# Binder contacts on a polymerase beta nucleotidyltransferase domain

This site asks a binder to solve two chemical problems at once. It presents a helical face where greasy side chains sit among acidic ones, and beside it run loops whose backbone offers hydrogen bonds. A binder has to cover the nonpolar surface without leaving polar groups buried and unpaired. The target is a polymerase beta nucleotidyltransferase domain-containing protein from the Patescibacteria group.

Target sequence: MKTNPLSKYQDKISELAQKHHISYLALFGSHARGEAKQDSDIDLLVDFKRTPDLIELYDAEQDYARLLKKDLDFVTVGGLNKYIKPYILPDLITLYGTRPTSIS

Starting binder, a 75-residue minibinder: PPFYGLEEWEEVIKIVSRTKFGPKGEAIVERMKKVFAELKAVEASGEDIELLYRLMEELYELYIELKREVARERQ

Predicted complex (target, then binder):
């Protein structure tokens, strides 16, 4: 079982996910692999209950950036193409919700 | 920039099309839709790889410009 490096934020992560209608949120990249440096960006894979508009996406990104004290951009599940999935999917650490079947 | 394919750009187009912008943002969205339509036609033909990459770059630059517009309005 992979260790969740953001476990101390779990209550707030869940609260923001509910606020923004997120169905799935996962950590990937250097933070998920335990290789992050102090200035590493946080990589988050996100799926929403319904397609957001760009303002909703921005607001969610900013709320998580403020919580985690890092700049970040979401990568949406729909924004994963077949070329990058093999490099992202093995590292996923679920932060909230249920992993979509499209990336199972 | 990420390697977005047609399906990924189609999702981006859905997201930006649902968004209410002022006149500048709406003009960018309309440009993105035109560029995406051309991208689909060029990709389907398979005949002009340089144009394909140029259209992908333009689409990405427009998307980044649109994200800057959102950031400006939210500050």
């Amino acid at each position: 079982m992979k260790t969740n490096p953001l476990s101390k934020y779990q209550d707030k992560i869940s609260e923001l996910a509910q606020k923004h209608h997120i169905s799935y949120l996962a950590l990937f990249g250097s933070h998920a692999r335990g290789e992050a440096k102090q200035d590493s960006d946080i990589d988050l894979l996100v799926d929403f209950k319904r397609t957001p508009d760009l303002i909703e996406l921005y607001d969610a990104e900013q709320d998580y950036a403020r919580l985690l004290k890092k700049d970040l951009d979401f990568v949406t599940v729909g924004g994963l193409n077949k070329y990058i999935k093999p490099y992202i999917l093995p590292d996923l650490i679920t932060l909230y919700g249920t992993r979509p079947t499209s990336i199972s | 920039p990420p390697f977005y394919g047609l399906e990924e750009w189609e999702e981006v187009i859905k997201i930006v099309s649902r968004t209410k912008f002022g006149p500048k943002g709406e003009a960018i969205v309309e440009r993105m839709k035109k560029v995406f339509a051309e991208l689909k036609a060029v990709e389907a033909s398979g005949e002009d790889i340089e144009l394909l990459y140029r259209l992908m770059e333009e689409l990405y630059e427009l998307y980044i410009e649109l994200k800057r517009e959102v950031a400006r309005e939210r500050q």

All structures and binding changes described here are computed, and none has been confirmed by measurement.

At the start, binder helices 1 and 3 and the loop after helix 1 gather around target L54, while the binder's N-terminal end reaches target G78 to N81. Each step makes two swaps in the parent sequence, meaning the best binder so far, and is judged against it. Swaps always name binder residues.

## The face around target L54 and its edges

In step 1, the binder carrying R18->K/L66->Q is predicted to fall far short of the parent sequence in binding. In the parent, binder R18 hydrogen-bonds to the backbone of target T51 and lies against T51 and D53, while binder L66 touches target L54. The variant has no reliable modelled pose, so its contacts cannot be read. Lysine may not reproduce arginine's reach, and glutamine puts a polar amide beside a leucine, but either swap could be responsible.

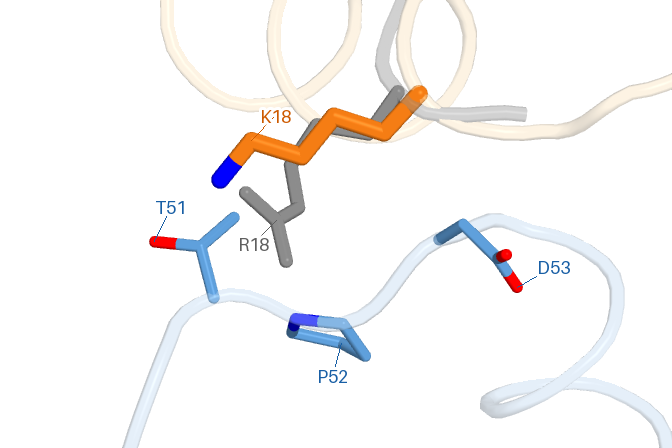
R18->K is overlaid on the earlier pose near target T51, P52 and D53, with the old side chain gray, the new one orange and target residues blue. Throughout, dashed lines are the polar contacts of just the one model drawn; the text follows the consensus of the predictions, so the two can differ.

Step 2 tries E11->D/R74->L, a variant predicted to be a weaker binder than the parent sequence. Binder E11 rests on target G78, which the shorter aspartate only grazes. Binder R74 lies along target I55 and Y58 and forms a salt bridge with D59, whereas leucine keeps only Y58. A new salt bridge from binder K67 to target E61 apparently does not make up for these losses.

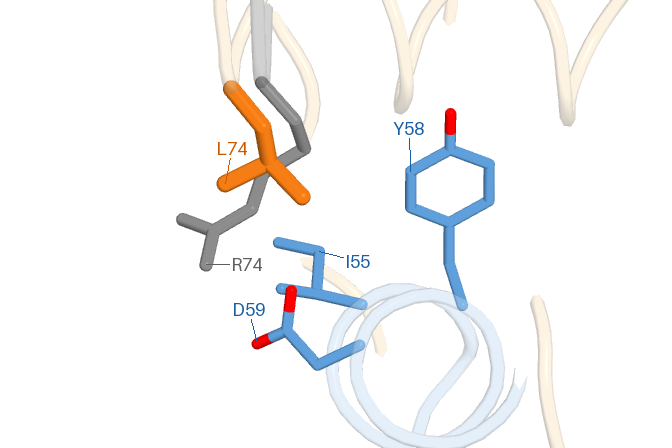
R74->L is shown with target I55, Y58 and D59.

In step 3, introducing K14->E/E73->M raises the predicted affinity. At position 14 of binder helix 1, glutamate settles against target T51, which lysine only brushes. Binder E73 has no steady partner, and methionine makes just a glancing contact with target I55. Binder E11 gains a hydrogen bond to target T76, while binder F21 and L66 lose touch with target L54. These mixed changes do not clearly explain the gain. Both swaps pass into the parent sequence.

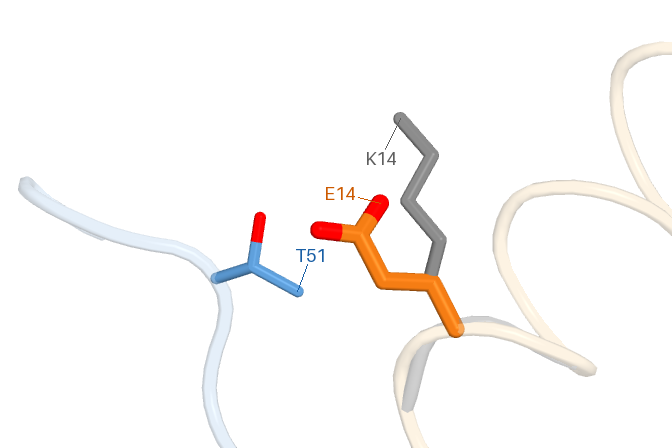
K14->E is shown beside target T51.

Following I15->Y/K67->L in step 4, the binder is expected to bind far less tightly. Binder I15 sits against target D53 and L54, and binder K67 is at the fringe of L54 in this parent. No dependable pose emerges for the variant. A tyrosine ring may be too bulky for the space isoleucine fills, although the leucine cannot be cleared of blame.

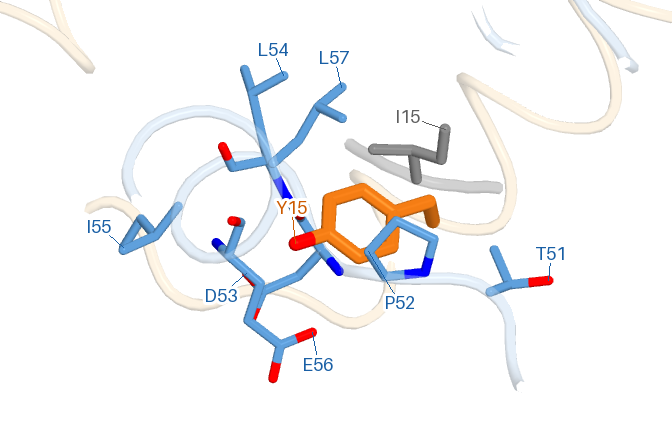
I15->Y is overlaid on the earlier pose beside target residues T51 through L57.

## The binder's N-terminal end and the tip of helix 3

Carrying F3->W/E8->Q in step 5, the design is expected to be a stronger binder than the parent sequence. Binder F3, in the N-terminal loop, offers only a backbone hydrogen bond to target N81. Tryptophan instead nestles among target F28, V75, Y87 and I88 and hydrogen-bonds to D43, a setting that suits a large ring with an NH donor.

On helix 1, binder E8 lies against target G79 and N81. Glutamine, which can both donate and accept hydrogen bonds, engages the side chain and backbone of target T76. It also touches target V75 and G79 and pairs with G79 backbone to backbone. Nearby, binder Y4 gains a hydrogen bond to the backbone of target F74, and binder E7 picks up target G79 and N81. Binder E11 loses a bond to the target G79 backbone, and binder R74 leaves target I55. The N-terminal end seems to seat itself more fully, though the credit cannot be divided between the swaps. Both are kept.

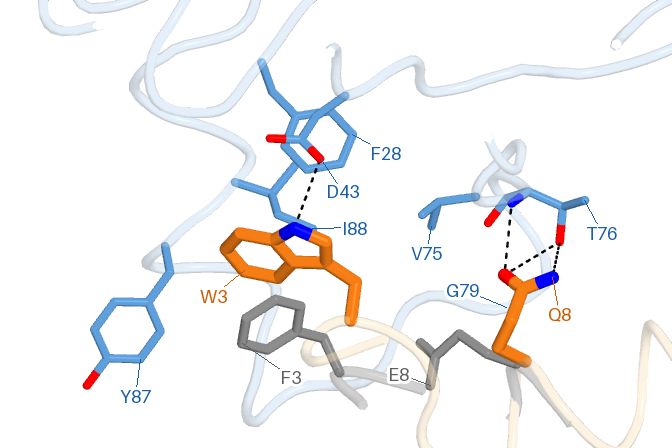
F3->W/E8->Q is shown with the old binder laid onto the new pose, among target F28, D43, V75, T76, G79, Y87 and I88.

In step 6, E11->V/R74->K leaves the predicted hold on the target tighter. Binder V11 gives up glutamate's hydrogen bond to target T76 but fits against both T76 and G78, so a compact nonpolar group may suit this shallow spot. Binder K74 preserves the salt bridge to target D59 and adds contact with Y58, while binder Q8 slips off target V75. Either swap may supply the gain, and both join the parent sequence.

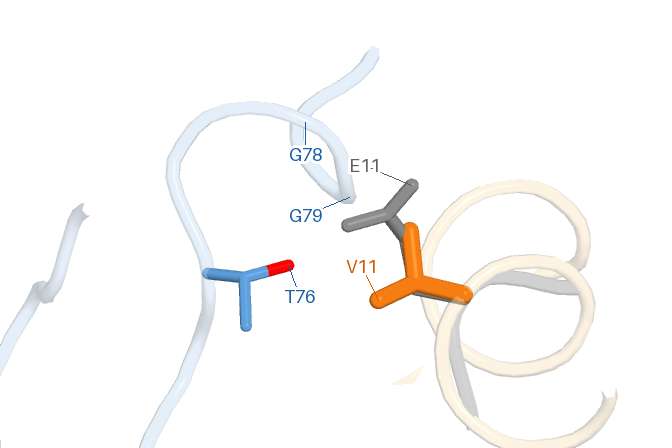
E11->V is shown with target T76, G78 and G79.

In step 7, the binder carrying Y4->G/K67->Y is predicted to perform far below the parent sequence. Glycine at binder position 4 loses the hydrogen bond to the target F74 backbone, and neighboring W3 comes away from target F28, V75 and Y87. A more flexible loop may hold the tryptophan poorly. In this parent, binder K67 lies on target Y58 and forms salt bridges with E61 and D73. Tyrosine keeps Y58 and hydrogen-bonds to E61, but has no charge to offer the acids.

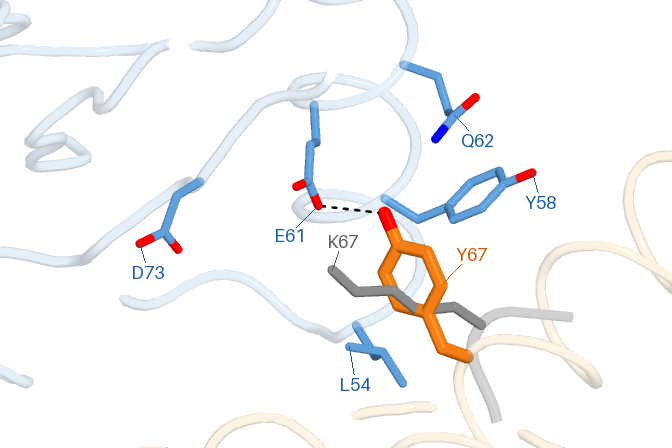
K67->Y is shown with target L54, Y58, E61, Q62 and D73.

## The nonpolar contacts at target L54

Step 8 tries I15->M/F21->E, a variant predicted to be a much weaker binder. Binder I15 now spans target P52, D53, L54 and L57, and methionine keeps all but P52. Binder F21, in the loop after helix 1, again touches target L54 in the parent, while glutamate finds no steady partner. Farther off, binder W3 loses target Y87 and binder E7 loses target N81. Trading a ring for a charge beside L54 is a plausible cost, as is the loss of isoleucine's branched shape.

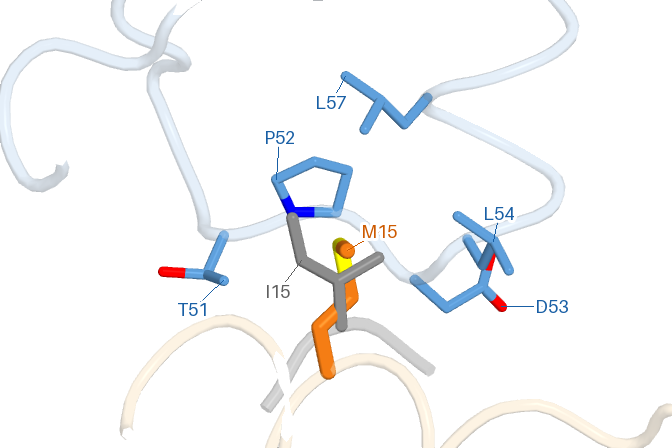
I15->M is shown with target T51, P52, D53, L54 and L57.

In step 9, introducing V16->F/V70->E sharply lowers the predicted affinity. Binder V16 touches target L54 from helix 1, and binder V70 sits against target L54, I55 and Y58 from helix 3. The variant cannot be placed on the target with confidence. Glutamate would bring a charge onto a greasy patch, and phenylalanine may crowd a space sized for valine.

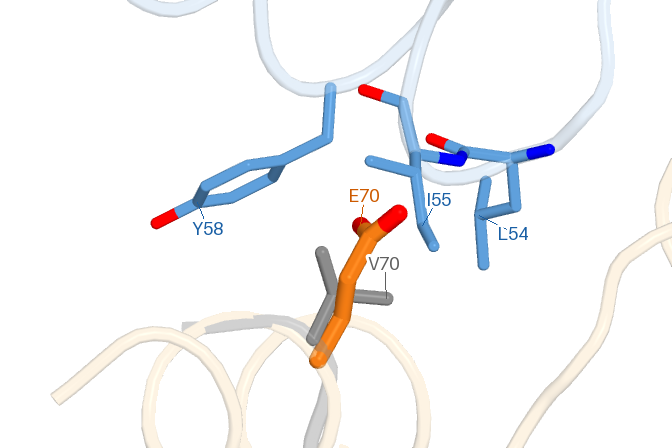
V70->E is overlaid on the earlier pose near target L54, I55 and Y58.

## The target loop from T76 to N81 and the acids around Y58

Following Q8->D/V11->Q in step 10, the binder is expected to bind much less tightly. Aspartate at binder position 8 is shorter than glutamine and lacks its side-chain donor. It gives up the hydrogen bonds to target T76 and G79 and engages N81 instead. Binder Q11 retains target G78 but not T76. Binder W3 also loses target Y87, Y4 loses target F74 and E7 loses target G79, suggesting that these N-terminal contacts depend on one another.

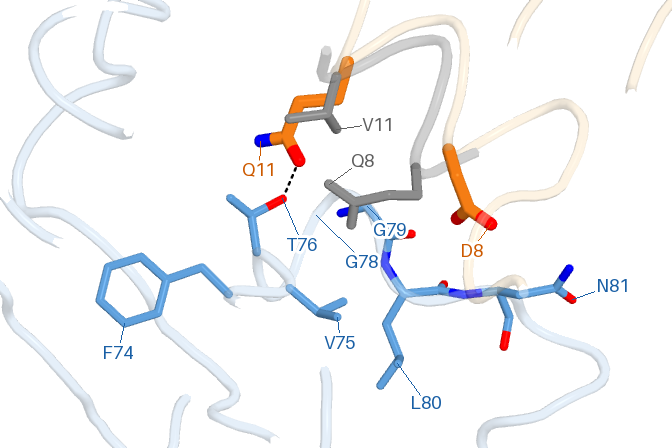
Q8->D/V11->Q is shown along target F74, V75, T76 and G78 through N81.

Carrying E7->R/K74->R in step 11, the design is expected to bind about as well as the parent sequence. Binder R7 still lies against target G79 and N81, though without glutamate's hydrogen bond to N81. Binder R74 leaves target Y58 but keeps the salt bridge to D59. Unless the effects cancel, position 7 tolerates a charge reversal and position 74 accepts either basic residue. The parent sequence stays unchanged.

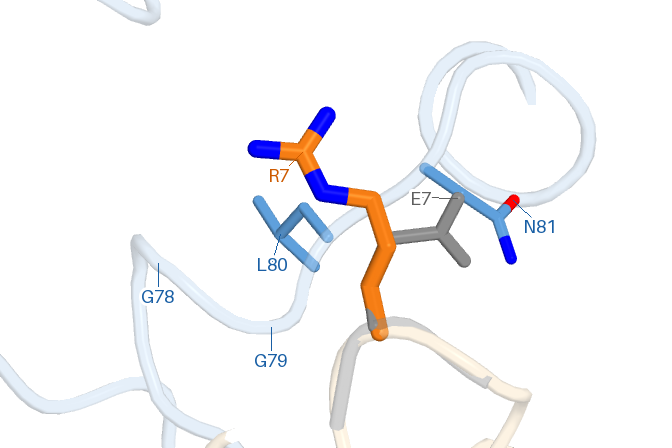
E7->R is shown beside target G78, G79, L80 and N81.

In step 12, E7->F/K67->V leaves the predicted hold far looser. Binder F7 trades glutamate's contacts for a backbone hydrogen bond to target N81. Binder L6 moves onto target N81 and I84, while W3 loses target F28, V75 and Y87. Binder V67 touches target L54 and Y58 but cannot form the salt bridges to E61 and D73. The new nonpolar contacts seem a poor exchange for the displaced tryptophan and the lost charge pairing.

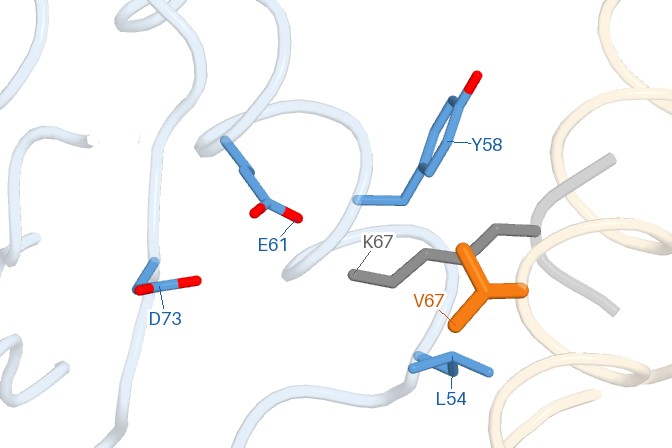
K67->V is shown with target L54, Y58, E61 and D73.

In step 13, the binder carrying E7->N/K67->L is predicted to underperform the parent sequence. Binder N7 keeps target G79 and hydrogen-bonds to the L80 backbone in place of N81. Binder L67 touches only target L54, giving up Y58 and both salt bridges, and binder Y60 no longer rests on target D73. W3 stays put, which may be why the drop is smaller than in step 12.

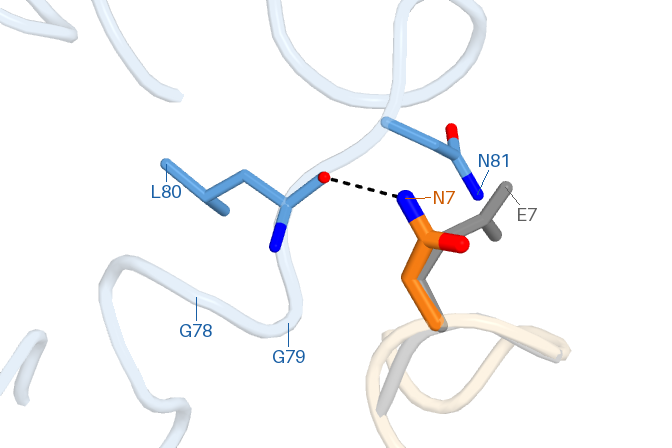
E7->N is shown beside target G78, G79, L80 and N81.

## Helix 3, helix 1 and the N-terminal loop

Step 14 tries I15->N/K67->R, a variant predicted to be a weaker binder. Binder N15 replaces isoleucine's broad nonpolar contact with hydrogen bonds to the backbone of target P52 and L54. Binder R18 loses its bond to target T51, F21 leaves target L54, and Y60 no longer rests on target D73. Because binder R67 reproduces lysine's contacts with target Y58, E61 and D73, the asparagine is the likelier cause.

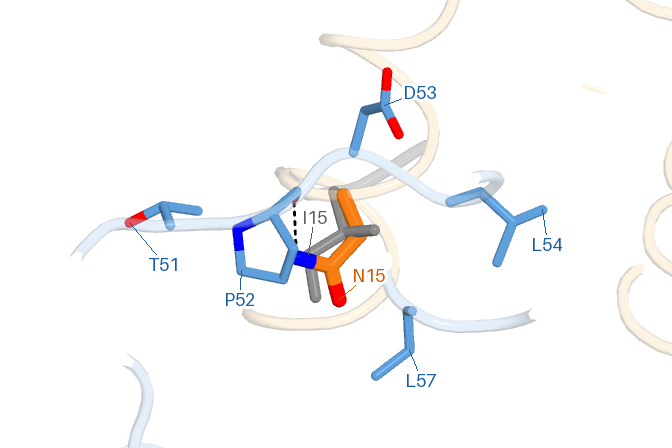
I15->N is shown with target T51, P52, D53, L54 and L57.

In step 15, introducing Y4->N/K67->R greatly reduces the predicted affinity. Like glycine earlier, binder N4 has no steady target contact. Binder W3 loses target Y87, and Q8 loses its bonds to the backbone of target T76 and G79. This time binder R67 holds only target E61, and a new hydrogen bond from binder E14 to target T51 does not compensate. Both replacements for Y4 coincide with a loosened N-terminal end, which suggests the tyrosine supports it, although both come with a swap at position 67.

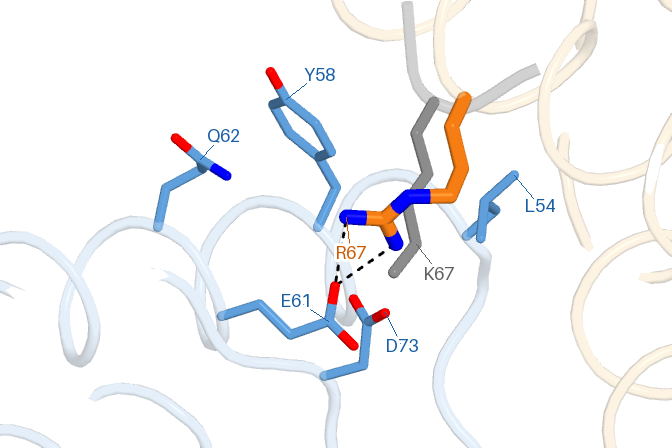
K67->R is shown with target L54, Y58, E61, Q62 and D73.

Following W3->Y/V11->K in step 16, the binder is expected to bind far less tightly. Binder W3 lies among target F28, V75, I84, Y87 and I88. Tyrosine leaves that pocket and makes only a backbone hydrogen bond to target N81, just as the original phenylalanine does. Binder K11 touches target G78 but not T76, Y4 loses target F74, and E7 loses target G79 and its bond to N81. A single ring appears not to stand in for tryptophan, though the lysine may contribute.

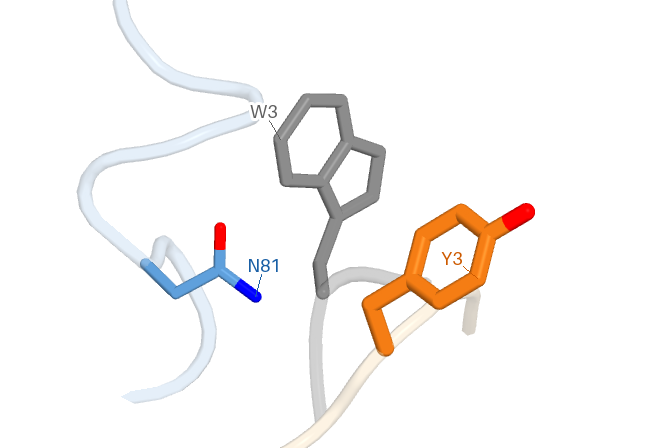
W3->Y is shown near target N81, with the old binder laid onto the new pose.

## What the target wants from a binder

The best design is the parent sequence from step 6. It carries F3->W/E8->Q/E11->V/K14->E/E73->M/R74->K, has a confidently modelled interface, and is predicted to bind far better than the starting binder.

Final binder: PPWYGLEQWEVVIEIVSRTKFGPKGEAIVERMKKVFAELKAVEASGEDIELLYRLMEELYELYIELKREVARMKQ

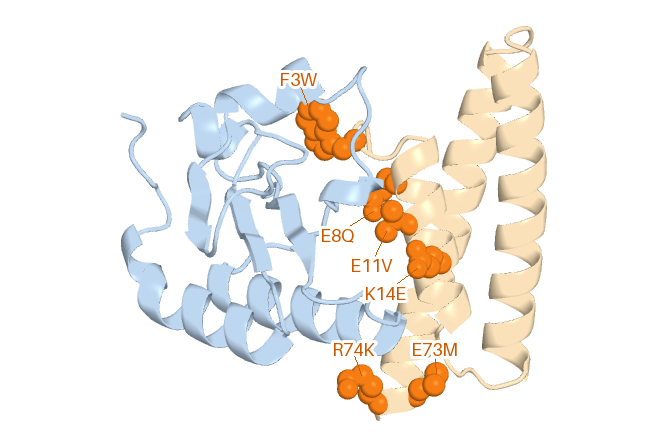
The whole final complex is shown with the target pale blue, the binder pale orange and the side chains that differ from the start as orange spheres.

Since every swap comes with a partner, preferences at single positions are inferences. At the binder's N-terminal end, the predictions favor tryptophan at 3 for the pocket around target F28, V75 and Y87, and tyrosine at 4 for the target F74 backbone. They favor glutamine at 8 for hydrogen bonds along target T76 and G79, and a compact valine at 11. Binder position 7 appears to accept a long side chain of either charge.

Around target L54, the predictions favor keeping the nonpolar binder residues I15, V16, F21, L66 and V70, with R18 bonding to the target T51 backbone. Binder T19 and Y63 also meet L54 but are untested, and the separate roles of binder E14 and M73 remain unclear. On helix 3, positive charge is favored at binder 67, facing target E61 and D73, and at binder 74, facing target D59.

The predictions argue against smaller rings at binder position 3, replacing Y4, polar or bulkier side chains in the cluster around target L54, and uncharged residues where helix 3 meets the target's acids.